Scientist: What is the starting design, and how does it sit? The target is a phage tail assembly protein from Faecalibacterium, possibly just one domain of it, and the binder is a 74-residue minibinder.

Target: MEDKKLTLAPEVEEPETAEDTNELYIKFAKPYTFGDKTYTGIDLSGLEDVNGAVLKEAGRVVQKLNKGINPATVEMTMEYAVYMAHHVTNLPSDFFWGLRAPDLVSVKGAVVGFLYGGDGED

Starting design: SLDKFLKNFIKEAEKAMKIVKKELIEVDNRIYDGGDGNLDELEEIGYILFNMHDALLDMKYLAKFMRRLLRAAA

Folding the sequences together gives this model.
């Protein structure tokens, strides 16, 4: 129950062993309390299962939040990264907006790196 | 050339991002430990560092995208 990540919002705990080496796991610099729970990190591995419909919807949400944004830069915004993290963890967007700055940076880095890095990108 | 410039820019942006993130963590630790008397200044510095990192990340990936376009056009 409390030892499994991601099945329900706010109960992110250590993933199983194979997932402990997951580059989509974000360890927070300090324990983060949101609501009744304290988190030491979150698992963004759900990004591997995202389809085009989710990506398109994330883009629409960002454009509503950022009127006047250049459409070509939508996927690079902090808002896009937060939406994607929200979607794959089922944690509310406010969870991510409340993160301490270094941890939010790590979340965006993981999302953008996954979508555009494909790894091996020189 | 534009491609050569972008390759070098990506490399330098990655170096800068590591430095900026390290400083952001240090500033955040000082805020967390109670930067009493300096808290407003520390929060301003942290905000600047956060936005610097974010801008560098964005520019890095725009440069990567442009290089892919240039290669596809060749």
């Amino acid at each position: 129950m409390e030892d499994k990540k991601l099945t329900l919002a706010p109960e992110v705990e250590e993933p199983e062993t194979a997932e402990d080496t997951n580059e989509l796991y974000i360890k927070f610099a300090k324990p983060y309390t949101f609501g009744d729970k304290t988190y030491t990190g979150i698992d963004l591995s759900g990004l591997e299962d995202v389809n085009g419909a989710v990506l398109k919807e994330a883009g629409r949400v960002v454009q509503k939040l950022n009127k006047g944004i250049n459409p070509a830069t939508v996927e690079m915004t902090m808002e896009y990264a937060v939406y994607m993290a929200h979607h794959v963890t089922n944690l509310p967007s406010d969870f991510f907006w409340g993160l301490r700055a270094p941890d939010l940076v790590s979340v965006k880095g993981a999302v953008v790196g996954f979508l555009y890095g494909g790894d091996g990108e020189d | 050339s534009l491609d050569k410039f972008l390759k070098n820019f990506i490399k330098e942006a990655e170096k800068a991002m590591k430095i900026v993130k390290k400083e952001l963590i240090e500033v955040d630790n000082r805020i967390y430990d109670g930067g009493d008397g300096n808290l407003d200044e520390l929060e301003e510095i942290g905000y600047i560092l956060f936005n610097m990192h974010d801008a560098l990340l964005d520019m890095k990936y725009l440069a990567k995208f442009m290089r892919r376009l240039l290669r596809a056009a060749a």

Colleague: Every structure and outcome here is computed, and none rests on a binding measurement. The binder lays two helices against the target. On the first, Lys21, Leu24 and Ile25 cover the target's Ala101, Pro102 and Val105, while Asp28, Asn29 and Tyr32 meet its loop residues Lys30 and Arg100. On the second, Phe50 rests in a hydrophobic patch, Asp54 and Asp58 pair with the target's Lys108, and Tyr61 lies against its Met76, Val112 and Tyr116.

Scientist: What happens with the substitutions N29D and L62M together?

Colleague: This candidate is predicted to improve binding and becomes the best design so far. On the binder's first helix, Asn29's hydrogen bond to the target's Lys30 becomes a salt bridge from Asp29. On the second, Leu62 touched the target's Met76, whereas Met62 has no steady contact, and Arg68 loses a hydrogen bond to the backbone of the target's Tyr116. The new charge pair is the likelier benefit, but the substitutions are not separated. Both carry forward.

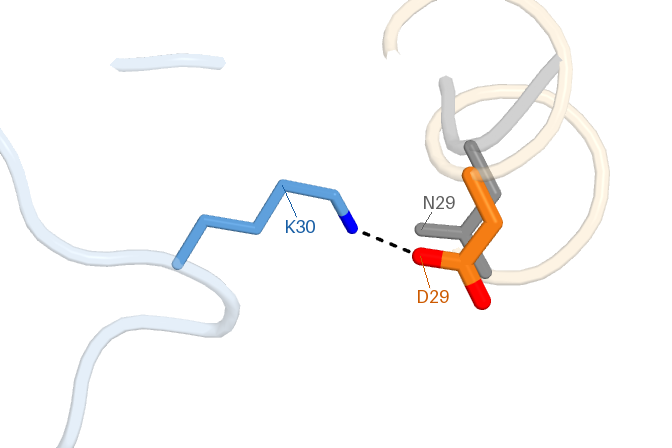
N29D beside the target's Lys30, with the old side chain gray, the new one orange and target residues blue. Here and below, any dashes link polar atoms that lie close in one sampled model; the text goes by what most predictions agree on, which may be fewer bonds.

Scientist: How do Y32W and D54P fare on that background?

Colleague: They bring a large predicted loss. The binder's Tyr32 lay against the target's Lys30 and Arg100, and tryptophan keeps only Arg100. Pro54 touches the target's Val105 and Lys108 but cannot make aspartate's salt bridge to that lysine. Proline also lacks the backbone NH that a helix uses for hydrogen bonding. Either substitution could contribute.

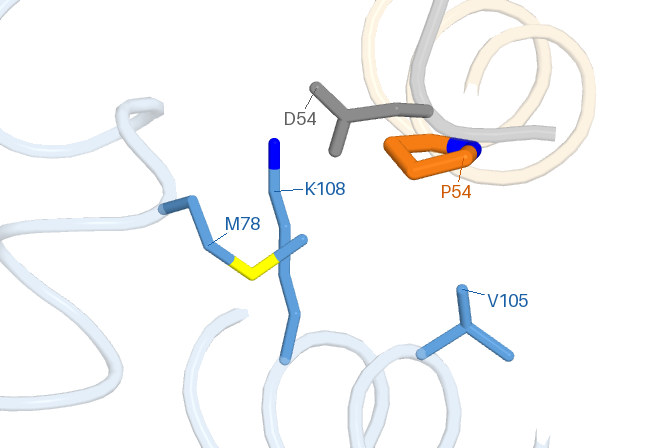
D54P with the target's Met78, Val105 and Lys108.

Scientist: And L24Y with F50I?

Colleague: That candidate scores far below the best design so far, and no reliable pose emerges. The binder's Leu24 covered the target's Ala101 and Pro102, while Phe50 reached Met78, Ala101, Leu104 and Val105. A bulkier residue at one position and a smaller, branched one at the other may spoil the fit to this hydrophobic surface.

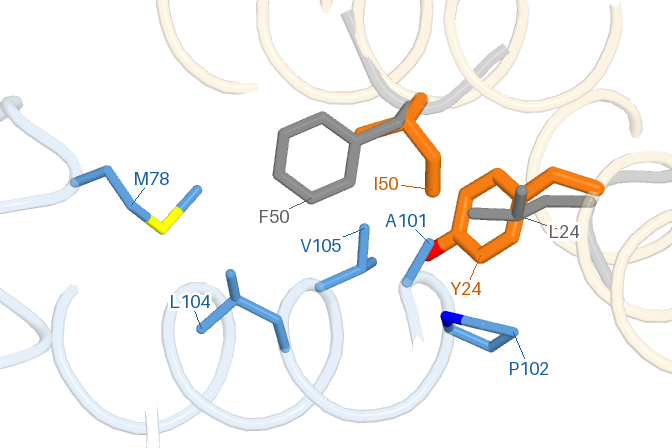
F50I and L24Y laid onto the earlier pose, with the target's Met78, Ala101, Pro102, Leu104 and Val105.

Scientist: What does L24F do alone?

Colleague: It is expected to reduce affinity sharply. The binder's placement is again uncertain, so its new contacts cannot be read. Phenylalanine is hydrophobic like leucine, which suggests that shape matters: the space against the target's Ala101 and Pro102 may not accommodate a rigid ring.

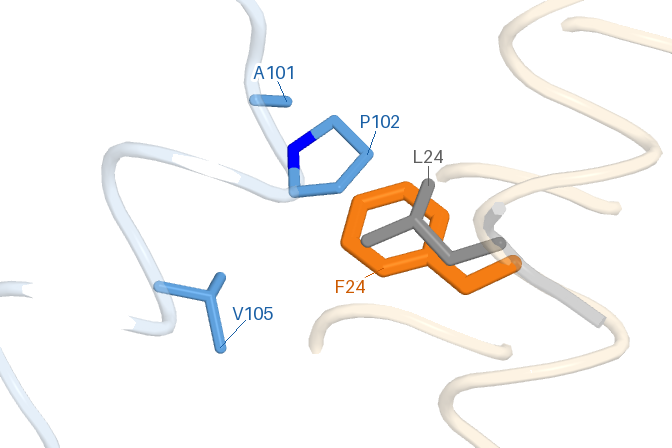
L24F with the target's Ala101, Pro102 and Val105.

Scientist: What about K4E and D33E?

Colleague: Predicted binding stays about the same, and neither is kept. These positions on the binder's first helix have no steady target contact before or after, which probably explains why even a charge reversal matters little. Elsewhere, the binder's Leu57 loses touch with the target's Val112, at no evident cost.

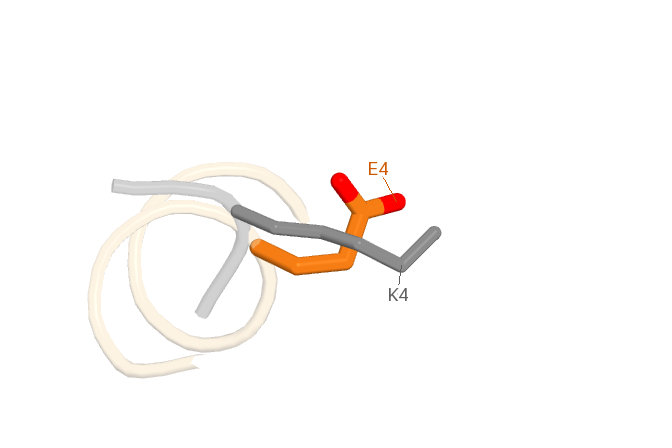
K4E, with no target residue near enough to draw.

Scientist: How does D54P do by itself?

Colleague: It is predicted to impair binding. The salt bridge to the target's Lys108 disappears, and proline's packing against Val105 and Lys108 evidently does not compensate, even with extra contacts elsewhere. Helix strain may contribute too. The loss is smaller than with Y32W included, suggesting that tryptophan added a cost in that pair.

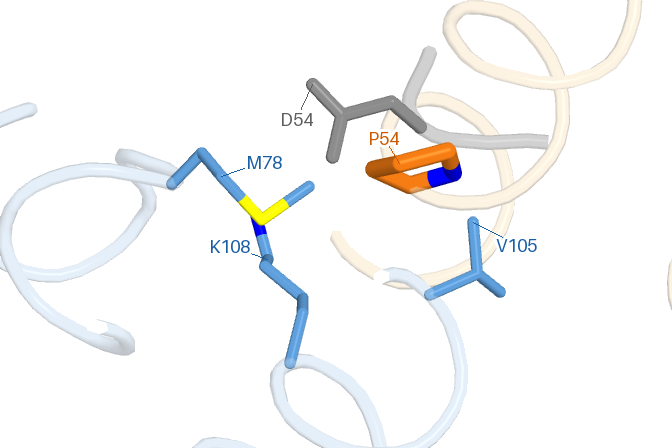
D54P with the target's Met78, Val105 and Lys108.

Scientist: What comes of L57T?

Colleague: A predicted loss. On the binder's second helix, Leu57 lay against the target's Lys108 and Val112, whereas threonine only grazes Lys108. A lysine's long hydrocarbon stem offers a packing surface, and the shorter, more polar threonine probably covers it poorly.

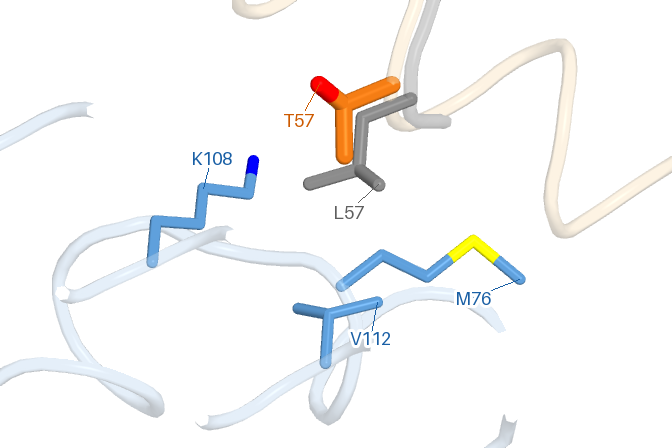
L57T with the target's Met76, Lys108 and Val112.

Scientist: And F50M?

Colleague: It scores below the best design so far. The binder's Phe50 spanned the target's Met78, Ala101, Leu104 and Val105, but methionine retains only Val105. A slender, flexible chain seems unable to fill the patch as the broad ring does, although the binder's Lys21 and Leu24 pick up contacts nearby.

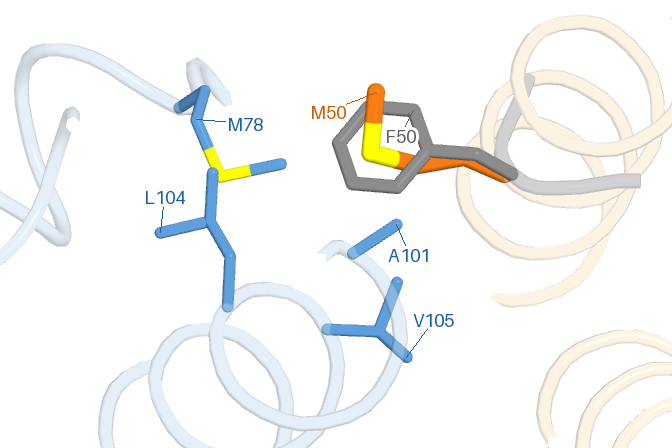
F50M with the target's Met78, Ala101, Leu104 and Val105.

Scientist: What is the outcome of D29L?

Colleague: Affinity is expected to fall. Leucine can lie against the target's Lys30, but it gives up aspartate's salt bridge. The two side chains are similar in size, so this points to a polar partner suiting that lysine, and it fits the idea that N29D helped earlier.

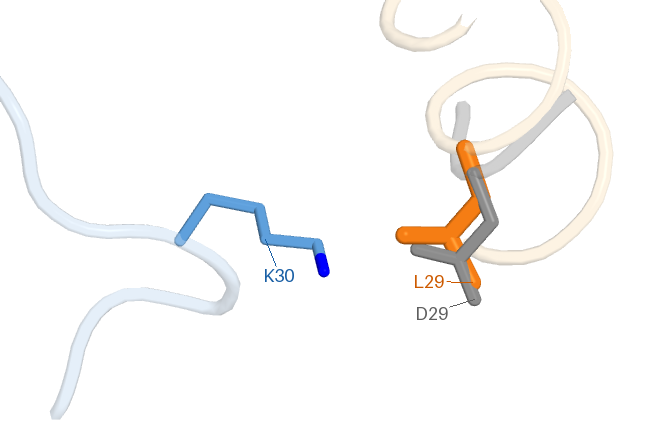
D29L beside the target's Lys30.

Scientist: How does Y61N compare?

Colleague: The substitution is predicted to weaken binding. Tyr61, on the binder's second helix, bridged the target's Met76, Val112 and Tyr116, while asparagine touches only Tyr116. A small amide probably leaves uncovered much of the hydrophobic surface that the ring buried.

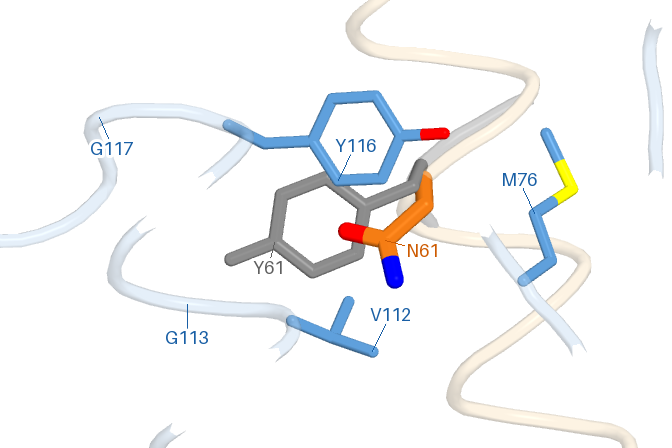
Y61N with the target's Met76, Val112, Gly113, Tyr116 and Gly117.

Scientist: What about R68W?

Colleague: It scores about level with the best design so far and is not adopted. Arg68, near the end of the binder's second helix, only brushed the target's Asp119, and tryptophan finds no lasting partner. A large hydrophobic residue seems to offer little where it has nothing to rest on.

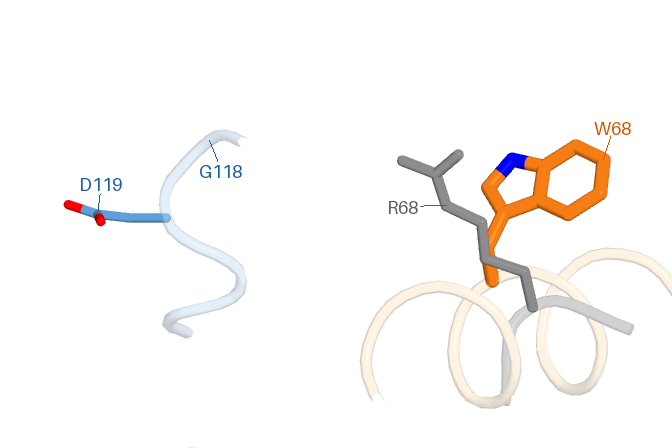
R68W near the target's Gly118 and Asp119.

Scientist: And Y32E combined with H53I?

Colleague: Together they are predicted to impair binding severely. The binder's Glu32 forms salt bridges with the target's Lys30 and Arg100, where tyrosine had packed, and Ile53 touches the target's Val105 as histidine did. Elsewhere the binder's Lys21 slips off Val105, and Leu57 trades the target's Val112 for Gly109. These contacts do not readily explain so large a loss, and neither substitution can be singled out. New salt bridges clearly do not guarantee a predicted gain.

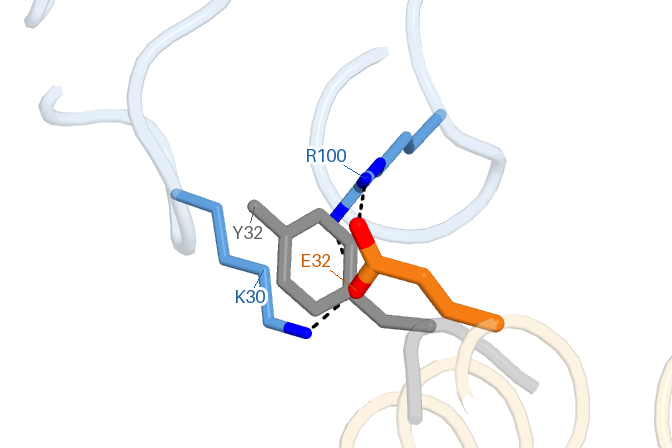
Y32E with the target's Lys30 and Arg100.

Scientist: What happens when L24F is paired with F50V?

Colleague: The candidate falls far below the best design so far, with no dependable pose. Both of the binder's original residues met the hydrophobic surface around the target's Ala101. Valine would probably cover less of it than Phe50, but L24F alone already gives a large predicted loss, so valine's share is unknown.

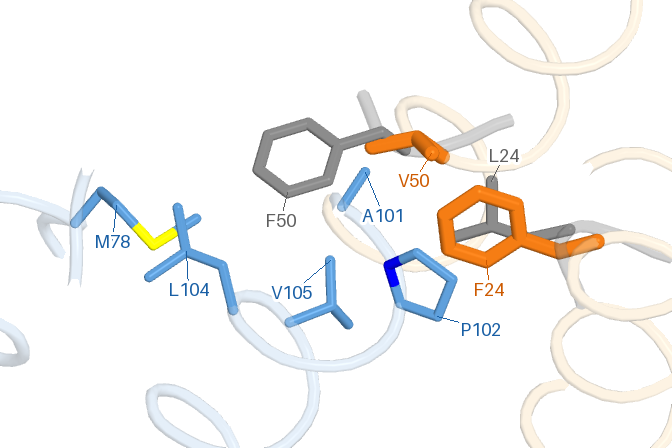
F50V and L24F with the target's Met78, Ala101, Pro102, Leu104 and Val105.

Scientist: What does D28R do?

Colleague: It is expected to reduce affinity greatly, and the binder's position becomes uncertain. Its Asp28 made a salt bridge and a backbone hydrogen bond with the target's Arg100, and packed against both Arg100 and Pro102. Arginine removes the complementary charge and would bring a long, positive side chain to an already positive spot, a likely source of repulsion.

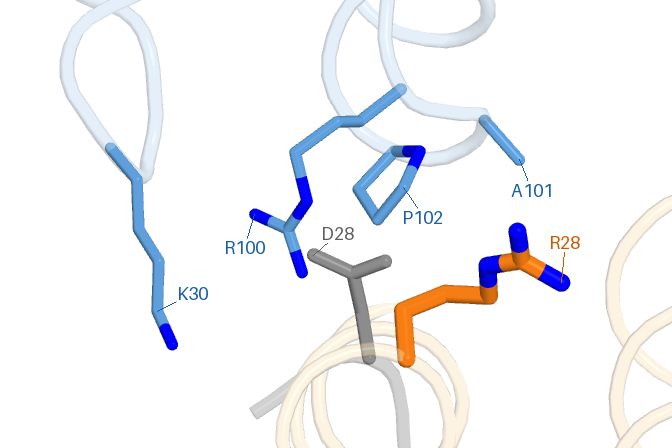
D28R with the target's Lys30, Arg100, Ala101 and Pro102.

Scientist: How about L57Y?

Colleague: The predicted loss is large. The binder's Tyr57 touches the target's Val112 but gives up leucine's packing on Lys108. Threonine also largely lost that contact, so leucine's size and shape seem suited to the lysine's stem. The ring may crowd the site as well, though the contacts do not establish that.

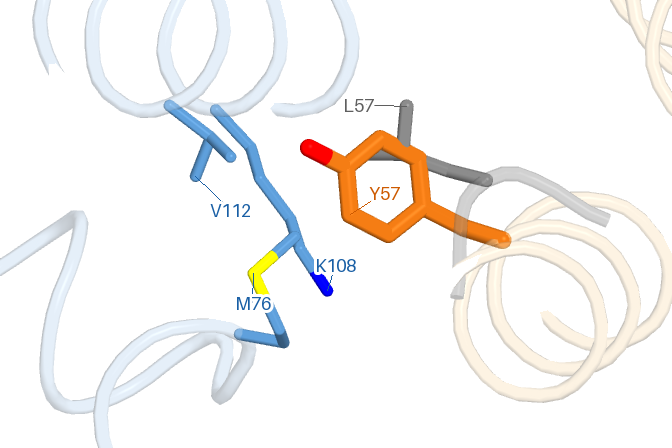
L57Y with the target's Met76, Lys108 and Val112.

Scientist: And D58N?

Colleague: It is expected to enhance affinity, and it carries forward into the new best design so far. The binder's Asp58 touched the target's Met76 and formed a salt bridge with Lys108. Asparagine keeps the packing, hydrogen-bonds to Lys108 and adds a hydrogen bond to the Met76 backbone. Unlike a carboxylate, its amide can both donate and accept, which may suit this spot, especially as the binder's Asp54 still supplies a countercharge for Lys108. The binder's Leu57 loses contact with the target's Val112, so that contact appears dispensable.

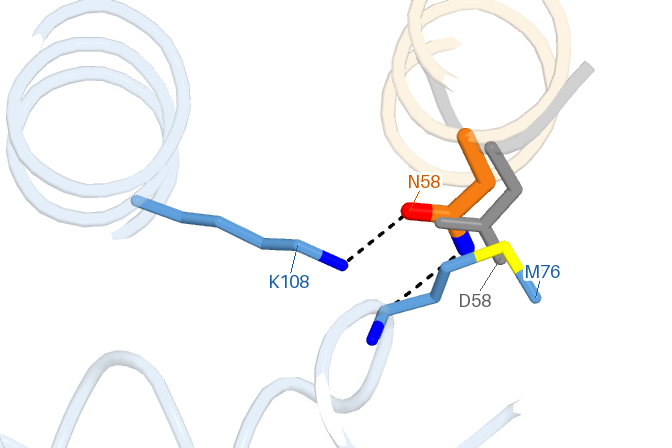
D58N with the target's Met76 and Lys108.

Scientist: What does M66L do on that background?

Colleague: Predicted affinity is essentially unchanged, so methionine stays. Neither side chain at this position on the binder's second helix holds a contact with the target, and exchanging one hydrophobic residue for another there appears to matter little.

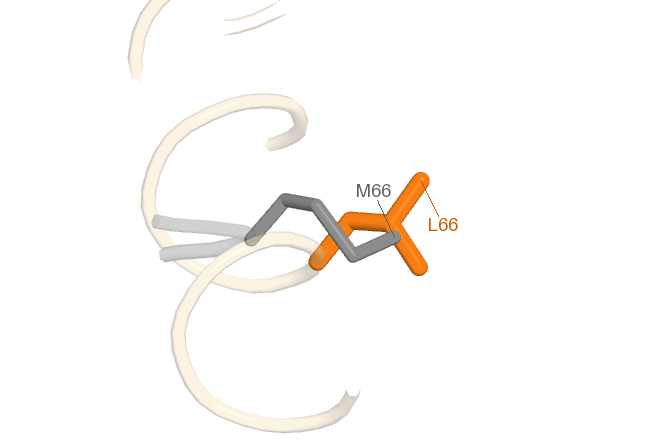
M66L, with no target residue near enough to draw.

Scientist: What about L24R with E43D?

Colleague: That pair is predicted to impair binding heavily. The binder's Arg24 still touches the target's Ala101 and Pro102, but the pose shifts, and Asp28 loses its packing and salt bridge with the target's Arg100. Position 43 makes no steady contact either way. As with the aromatic replacements, a larger residue at 24 may fit poorly, though this candidate does not isolate it.

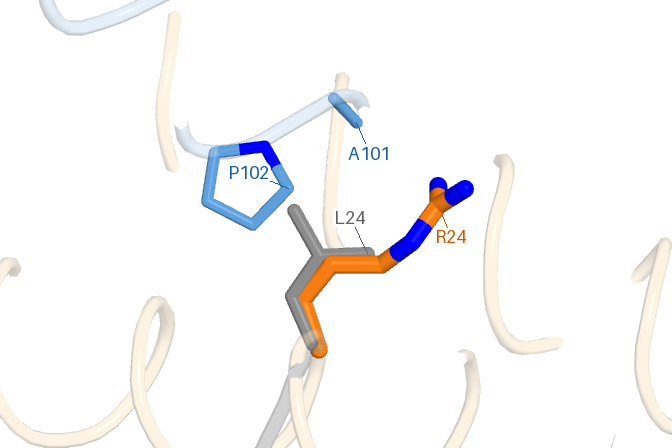
L24R with the target's Ala101 and Pro102, the old binder laid onto the new pose.

Scientist: Which design is best overall?

Colleague: The one carrying N29D, D58N and L62M, which scores far above the start and has a confidently predicted interface. In it, the binder's Met62 does touch the target's Met76, Tyr61 hydrogen-bonds to the target's Glu75, and Lys64 to the backbone of its Gly117.

Final design: SLDKFLKNFIKEAEKAMKIVKKELIEVDDRIYDGGDGNLDELEEIGYILFNMHDALLNMKYMAKFMRRLLRAAA

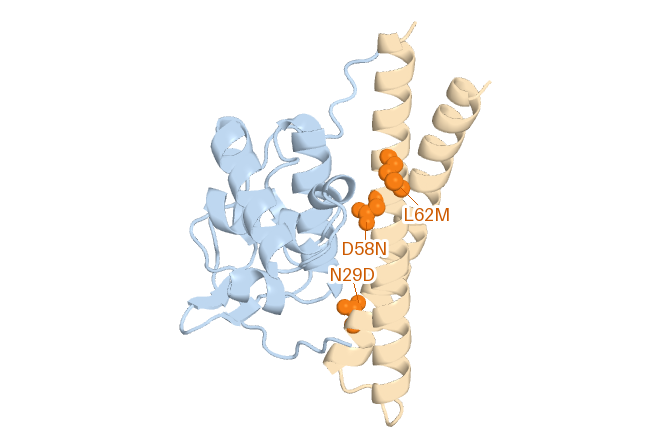
The whole final complex, with the target pale blue, the binder pale orange and side chains that differ from the start as orange spheres.

Scientist: So what does this target want from a binder?

Colleague: The predictions favor well-fitted hydrophobic side chains: leucine at binder position 24 against the target's Ala101 and Pro102, phenylalanine at 50 across the patch from Met78 to Val105, leucine at 57 along Lys108, and tyrosine at 61 over Met76, Val112 and Tyr116. Around these, they favor aspartates at 28, 29 and 54, facing the target's Arg100, Lys30 and Lys108 respectively, and a neutral amide at 58 that reaches both Lys108 and the Met76 backbone. Tyr32 is worth keeping, though that evidence comes only from paired substitutions.

They disfavor bulky residues at 24 and 57, smaller ones at 50, 57 and 61, positive charge at 28, leucine at 29 and proline at 54. The substitutions tried at 4, 33, 66 and 68, which have little or no contact with the target, leave predicted binding about where it was.